A glutamate juts from a helix of our target, offering its negative charge to any binder that settles there. Around it lie more acidic side chains, a lysine and some aromatic rings. The target is a nitrogen regulatory protein of the P-II family from Clostridia, and our binder is a nanobody of 119 residues.

Here is the target: MNNNSDNMKALYIVVNAGFAEEIVELVRTKGAAGATIINARGISSCHKEIMGISIDADKEMILTLTDSDTAEKIMDTIKQNYGFKSPAHGICFALPVTKTVGLSQNLSQLQDINK

And here is the starting design: QLQLVESGGGLVQPGGSLRLSCEASGFLFSKNPTYWYRQAPGKQRELVAFILIDGFTYYADSVKGRFTISRDNAKNTVYLQMNSLRPEDTAIYYCVTATELAPDNGKYWGKGTPVTVSS

A model of the two together, with the target as the first chain:
């Protein structure tokens, strides 16, 4: 249908390392064609030092492009299962996408270009 | 004390069925996502299925339509019903849960139950 193509979102999901595999499968099942996993490190304002050393957490970030309705469904599932108070310490957010190159109804090709 | 106990594995002929059980103590499956992974000899472990807190289920493409994950909150047990088994399903099957009580990035692994599918 017509107006959801105007509402494409870049959905970013940031979790502790070790959770990206199931989140990638979750986003695909919810309707996203694919995702990119980005290794990251995070420091939280709630982070506490041990013995004077700041303890960073290894993170994984999942980037996926999807319509607004699909993004909302994914964000609700992350909130319930992988949110900040869960073992994944997850956050997520969505940004509007104004223009893309190489993305269309053939989003399955995105997985082939992750090389 | 935190514990996951898998059972129900064994030797079965192709086309057969097995039901794996994972019983938890020290935490509740109703409050933690739960996964089945498998690892065949010489291969990397593979996510097979999971069930989320709200009951949403996921299945890998290789098992979809043949395997069913379910949860019995009263027994604090998660099941994997495996139908139409194939030799390529041969692996050690692990029950895994996401919990803050786990020492390894919030995921706790059972010791596994072996499944062999051969004629």
């Amino acid at each position: 249908m017509n107006n959801n193509s105007d509402n494409m979102k870049a959905l970013y999901i940031v979790v502790n390392a070790g959770f990206a595999e199931e989140i990638v499968e979750l986003v695909r099942t919810k309707g996203a064609a694919g995702a990119t996993i980005i290794n990251a490190r995070g420091i939280s304002s709630c982070h506490k030092e041990i013995m004077g050393i700041s303890i960073d957490a290894d993170k994984e970030m999942i980037l996926t492009l999807t319509d607004s309705d699909t993004a909302e469904k994914i964000m609700d599932t992350i909130k319930q299962n992988y949110g900040f108070k869960s073992p994944a310490h997850g956050i997520c957010f969505a940004l509007p996408v104004t223009k893309t190159v190489g993305l269309s109804q053939n989003l399955s090709q995105l997985q082939d270009i992750n090389k | 004390q935190l514990q996951l106990v898998e059972s129900g594995g064994g030797l079965v002929q192709p086309g057969g069925s097995l039901r794996l059980s994972c019983e938890a103590s020290g935490f509740l499956f109703s409050k933690n996502p739960t996964y089945w992974y498998r690892q065949a000899p010489g291969k990397q472990r593979e996510l097979v299925a999971f069930i989320l807190i709200d009951g949403f289920t996921y299945y890998a493409d290789s098992v979809k339509g043949r395997f069913t994950i379910s949860r019995d909150n009263a027994k604090n047990t998660v099941y994997l019903q495996m139908n139409s088994l194939r030799p390529e399903d041969t692996a050690i099957y692990y029950c895994v849960t996401a919990t803050e009580l786990a020492p390894d990035n919030g995921k706790y692994w059972g010791k596994g139950t072996p499944v062999t599918v051969s004629s």

Every structure and outcome we discuss comes from computation, with nothing measured at the bench. Residues are numbered sequentially along each chain, without an antibody scheme.

That glutamate is the target's Glu22. At the start, the binder surrounds it with Tyr35 from its first binding loop, CDR1, along with Phe50 from CDR2, Lys107 from CDR3 and Leu47 from the framework. Nearby, the binder's Pro33, Leu52 and Ile53 cover the target's Asn81 and Tyr82. Each trial makes one replacement in the best design so far, which I call the current lead.

## Trial 1: L28T

If you make L28T in this binder, predicted binding stays put. Position 28 sits in CDR1, but neither leucine nor the smaller, more polar threonine keeps in touch with the target. The starting design remains the current lead.

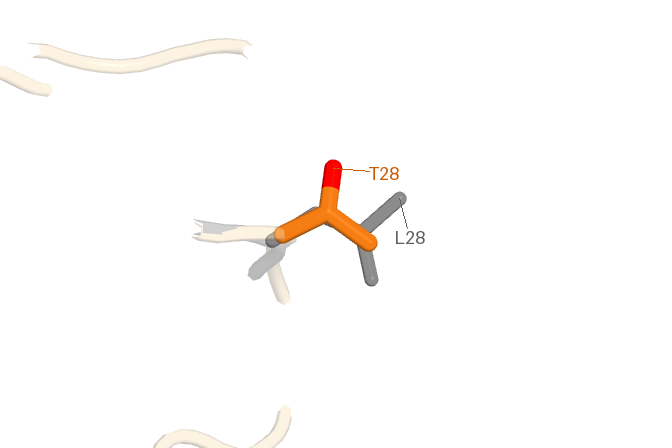
The L28T site has no target residue near enough to draw; in the close-ups, old side chains are gray, new ones orange and target residues blue. Dashes in these pictures mark polar contacts in a single prediction; some don't hold up in repeat predictions, and the text doesn't count them.

## Trial 2: Y35P

The modeled complex suggests that Y35P tightens binding. The CDR1 tyrosine hydrogen-bonds to the target's Glu22 and Tyr82; proline gives up those bonds and simply rests against Glu22.

Now consider CDR2. The binder's Phe50 picks up the target's Glu25, and its Tyr58 picks up Leu26 and Thr29, while its Phe56 lets go of Leu26, Thr29 and Lys30. Removing the tyrosine ring may let the binder settle differently along the helix, a gain that could outweigh the lost hydrogen bonds. We carry Y35P forward.

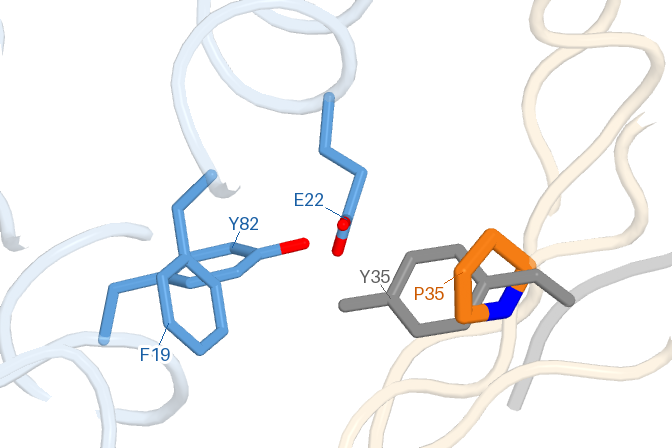
Y35P is shown with the target's Phe19, Glu22 and Tyr82.

## Trial 3: N105F

In the N105F variant, recognition of the target is predicted to be poorer. The CDR3 asparagine only grazes the target's Asn16, Ala17, Phe19, Asp58 and Pro87. Phenylalanine loses touch with Ala17 and Asp58 and gains nothing firm. A small amide probably suits this partly polar spot better than a ring with no hydrogen-bonding groups. We keep the asparagine.

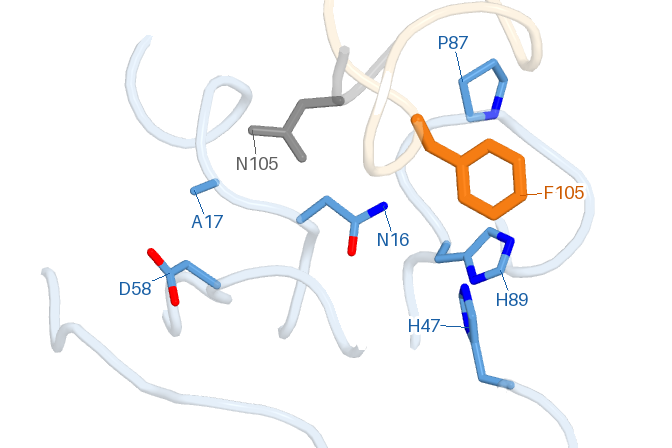
N105F is shown among the target's Asn16, Ala17, His47, Asp58, Pro87 and His89.

## Trial 4: K107A

Taken alone, K107A is expected to bind far less tightly than the current lead. This CDR3 lysine lays its hydrocarbon stem against the target's Phe19 and forms a salt bridge with Glu22. Alanine has neither the reach nor the charge, which is the likely trouble, although the variant cannot be placed reliably on the target for us to check. The lysine stays.

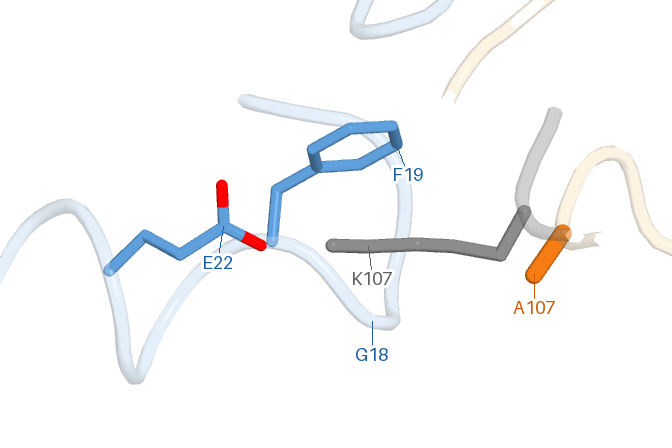
K107A is laid onto the earlier design's pose, beside the target's Gly18, Phe19 and Glu22.

## Trial 5: N105L

The change is N105L, and the computed verdict is strongly destabilizing for binding. Of the asparagine's light contacts, leucine retains only a brush with the target's Pro87. The binder's Asp61 also moves away from the target's Glu25, which should, if anything, ease repulsion.

These small changes don't explain so large a drop. Still, both hydrophobic replacements at 105 fare worse, suggesting that the polar amide matters, and we retain it.

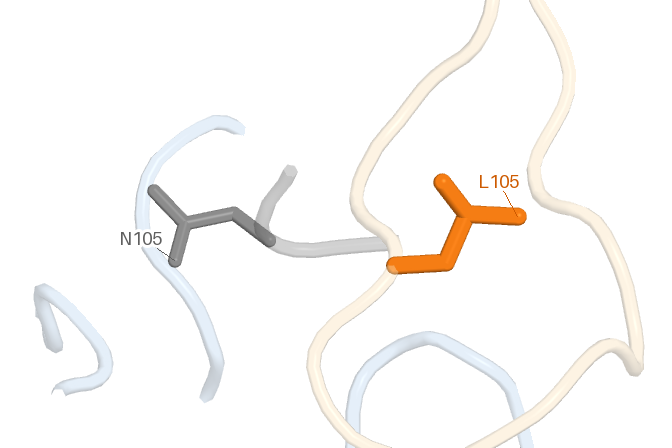
N105L is shown with the old binder laid onto the new pose and no target residue close enough to draw.

## Trial 6: F56E

Make F56E, and predicted binding goes up. In the current lead, this CDR2 phenylalanine has no lasting contact with the target, having lost its partners when Y35P came in. Glutamate forms a salt bridge with the target's Lys30. The gain plausibly comes from trading an idle hydrophobic ring for a complementary charge. The current lead now carries Y35P and F56E.

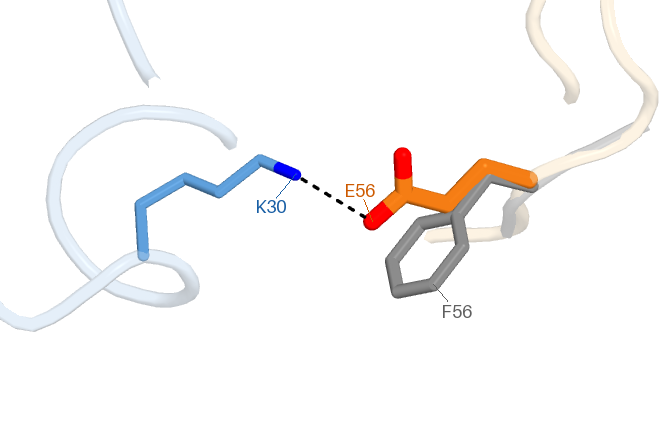
F56E is shown with the target's Lys30.

## Trial 7: Y58V

The modeled complex suggests that Y58V leaves binding about where it is. The CDR2 tyrosine lies along the target's Glu25, Leu26 and Thr29 and hydrogen-bonds to Lys30. Valine reaches only Glu25, and the binder's Leu52 also slips off the target's Tyr82. The contacts don't tell us why such losses are tolerated. With no gain, we keep the tyrosine.

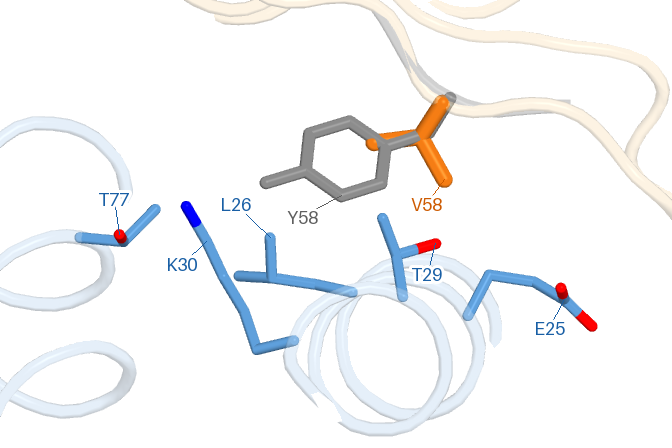
Y58V is shown with the target's Glu25, Leu26, Thr29, Lys30 and Thr77.

## Trial 8: T99L

In the T99L variant, predicted recognition is intact. Threonine and leucine alike just skim the target's Pro87 from CDR3, so the added hydrocarbon finds little to cover. The binder's Asn105 loses a hydrogen bond that, in the current lead, it makes to the backbone of the target's Ala17, apparently at little cost. We leave T99L behind.

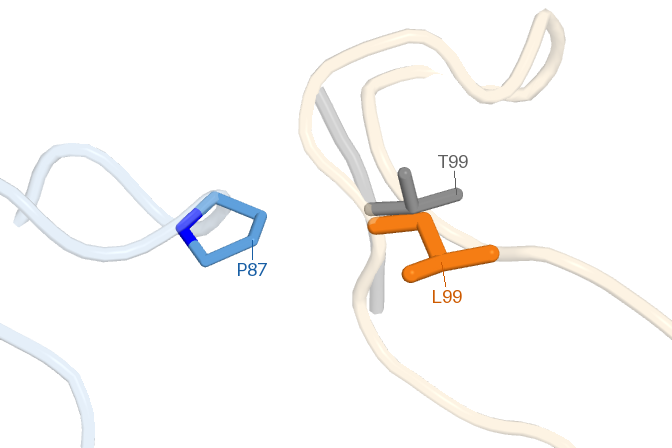
T99L is shown beside the target's Pro87.

## Trial 9: F50W

On its own, F50W is predicted to give much weaker binding than the current lead. The CDR2 phenylalanine sits against the target's Glu22, Glu25 and Leu26. Tryptophan keeps Glu25 and Leu26 but loses Glu22. Elsewhere, the binder's Leu52 leaves the target's Tyr82, its Asp61 draws away from Glu25, and its Asn105 settles against Ala17. My inference is that the larger ring fits poorly against the helix and shifts its neighbors. Phenylalanine stays.

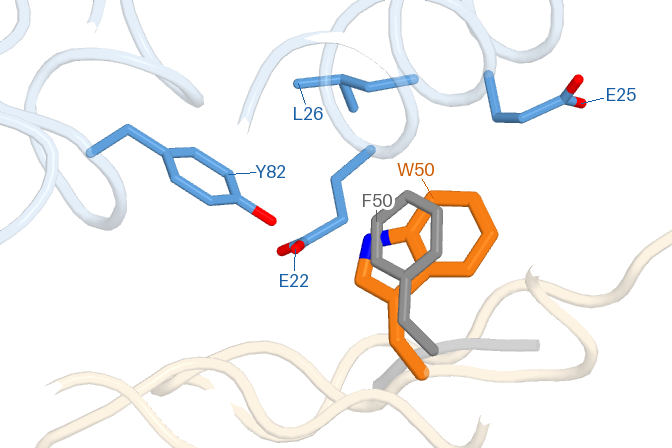
F50W is shown with the target's Glu22, Glu25, Leu26 and Tyr82.

## Trial 10: P35R

For P35R, the computed verdict is neutral for binding. Arginine touches the target's Glu22 as proline does, and adds a salt bridge to it. But the binder's Tyr37 loses its hydrogen bond to that glutamate, and its Pro33 and Glu100 come off the target's Tyr82 and Pro87, respectively. Gain and losses may cancel.

Since a long, flexible arginine is tolerated, tyrosine's disadvantage here may lie in its stiff ring more than in size alone. We stay with proline.

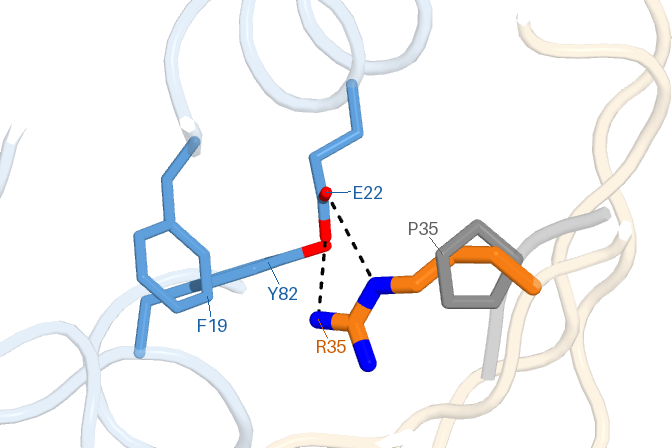
P35R is shown with the target's Phe19, Glu22 and Tyr82.

## Trial 11: Y59N

If you make Y59N, computed binding holds steady. This CDR2 tyrosine has only a glancing contact with the target's Glu25, and asparagine has the same. The ring seems to add little to the interface, and the current lead stands.

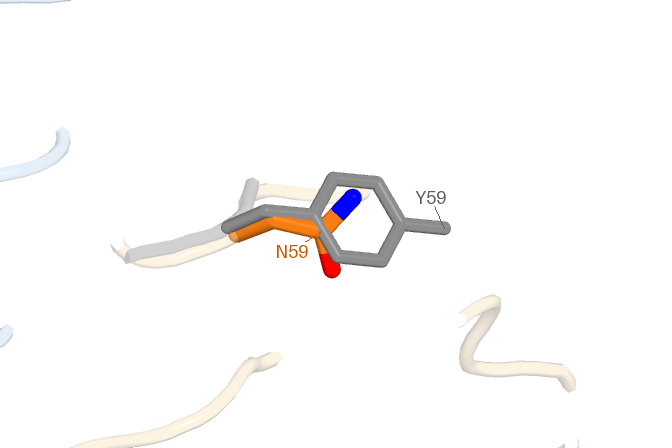
Y59N is shown with no target residue near enough to draw.

## Trial 12: Y59K

Modeling suggests that Y59K does not appreciably change binding. You might expect a positive charge to pair with the target's Glu25, but lysine, like tyrosine, merely brushes it and forms no salt bridge. We don't carry it forward.

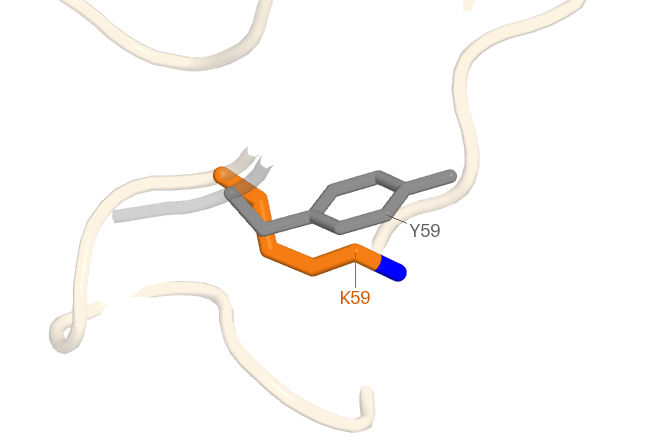
Y59K is shown without target residues, as none lies close enough.

## Trial 13: L52F

In the L52F variant, predicted recognition is far poorer. The CDR2 leucine nestles against the target's Asn81 and Tyr82. Phenylalanine keeps Asn81 but trades Tyr82 for Leu26 and Thr77.

Meanwhile, the binder's Phe50 loses the target's Glu25 and Leu26, and its Leu47 loses Glu22, though its Asn105 gains Ala17. The new ring seems to compete with Phe50 for the same surface, spoiling the packing along the helix. We keep leucine.

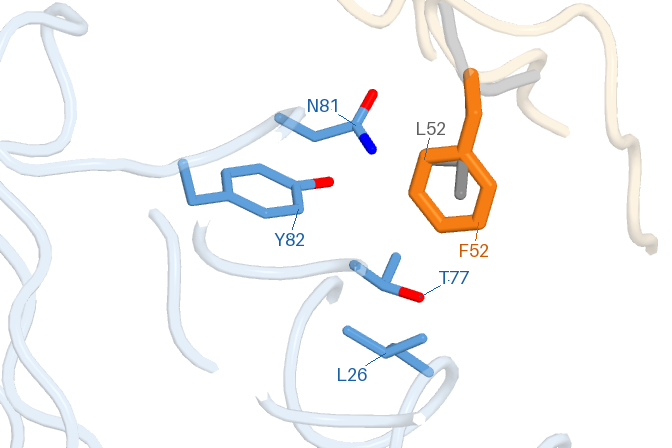
L52F is shown with the target's Leu26, Thr77, Asn81 and Tyr82.

## Trial 14: Y59E

Taken alone, the Y59E variant is expected to bind about as tightly as the current lead. Glutamate keeps the tyrosine's faint contact with the target's Glu25, presumably too distant for the like charges to matter much. The current lead is unchanged.

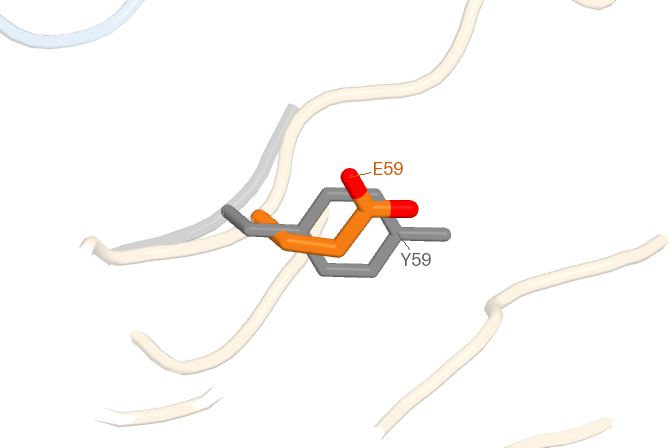
Y59E is shown with no target residue in drawing range.

## Trial 15: Y59D

The change is Y59D, and the predicted effect on binding is neutral. Aspartate carries its negative charge on a shorter arm and, like tyrosine, hardly reaches the target's Glu25. That fits a position on the fringe of the site. Tyrosine stays.

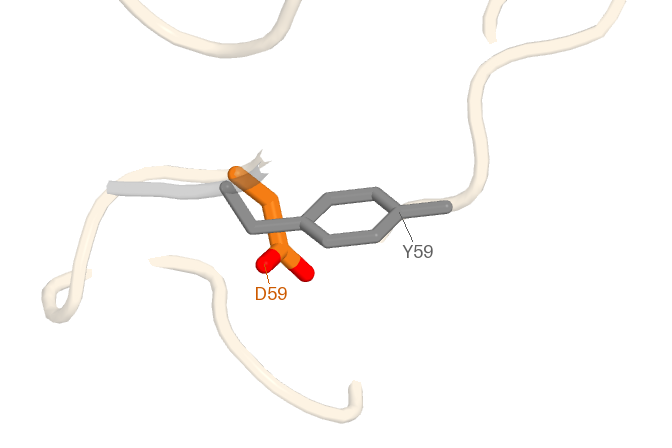
Y59D is shown with no target residue close enough to include.

## Trial 16: P33W

Make P33W, and predicted binding falls sharply. The compact CDR1 proline fits against the target's Asn81 and Tyr82. Tryptophan spreads across the target's Phe19, Tyr82, Ser86, Pro87 and Ala88, and hydrogen-bonds to Glu22.

That sounds generous, but the binder's Phe50 loses the target's Leu26, its Ile53 stops pressing on Asn81, and its Asn105 loses the bond to the Ala17 backbone. The bulky ring probably makes its own contacts at the expense of the overall fit. We keep proline.

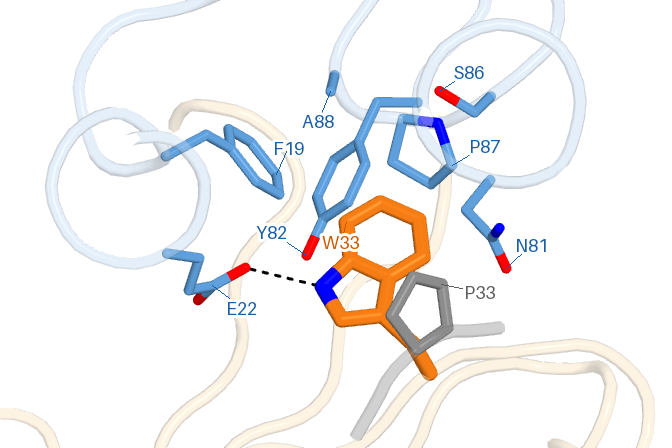
P33W is shown with the target's Phe19, Glu22, Asn81, Tyr82, Ser86, Pro87 and Ala88.

## Trial 17: Y59R

The modeled complex suggests that Y59R leaves binding much the same. Despite its length and positive charge, arginine only grazes the target's Glu25, as tyrosine does. It is not carried forward.

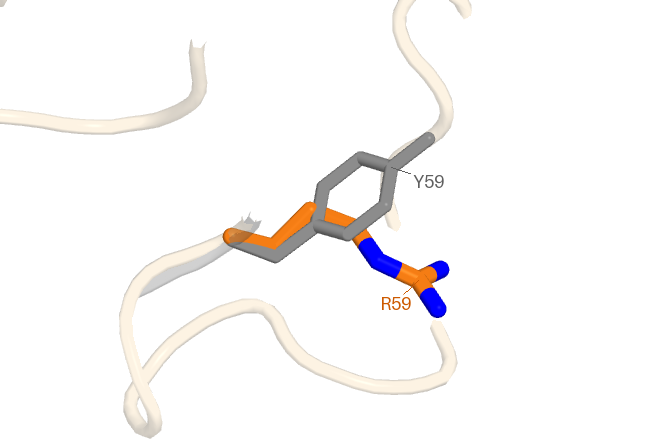
Y59R is shown with no target residue near enough to appear.

## What this target wants

The best design overall carries Y35P and F56E: QLQLVESGGGLVQPGGSLRLSCEASGFLFSKNPTPWYRQAPGKQRELVAFILIDGETYYADSVKGRFTISRDNAKNTVYLQMNSLRPEDTAIYYCVTATELAPDNGKYWGKGTPVTVSS

Its predicted binding is far better than that of the starting design, and we can place moderate confidence in its modeled interface.

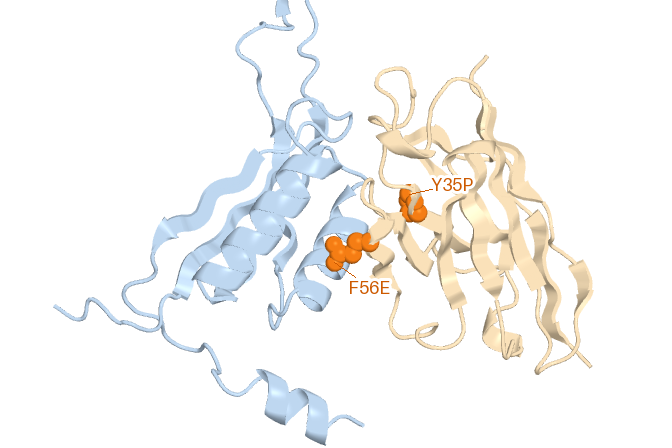
The whole final complex is shown with the target in pale blue, the binder in pale orange and the side chains that differ from the start as orange spheres.

Let's return to the target's Glu22. The predictions favor a long, positive side chain at binder position 107, where lysine pairs with that glutamate and leans on Phe19. The binder's Tyr37 hydrogen-bonds to Glu22 and its Leu47 lies against the same helix, though neither is tested by replacement. At binder position 35, proline is preferred to tyrosine, and arginine does about as well as proline.

At the edges, the predictions favor polar partners: a glutamate at binder position 56 facing the target's Lys30, and an asparagine at 105, which in the best design hydrogen-bonds to the target's backbone at Ala17 and Asp58. Binder positions 28, 58 and 99 tolerate the replacements tried, and 59 accepts either charge without benefit.

In the middle, they favor a close hydrophobic fit, with the binder's Phe50 on the target's Glu22, Glu25 and Leu26, and its compact Pro33 and Leu52 on Asn81 and Tyr82. So the computed results advise against bulkier aromatic replacements at binder positions 33, 50 and 52, hydrophobic residues at 105, and cutting Lys107 back to alanine. When a replacement gains contacts on this surface, always check what its neighbors lose.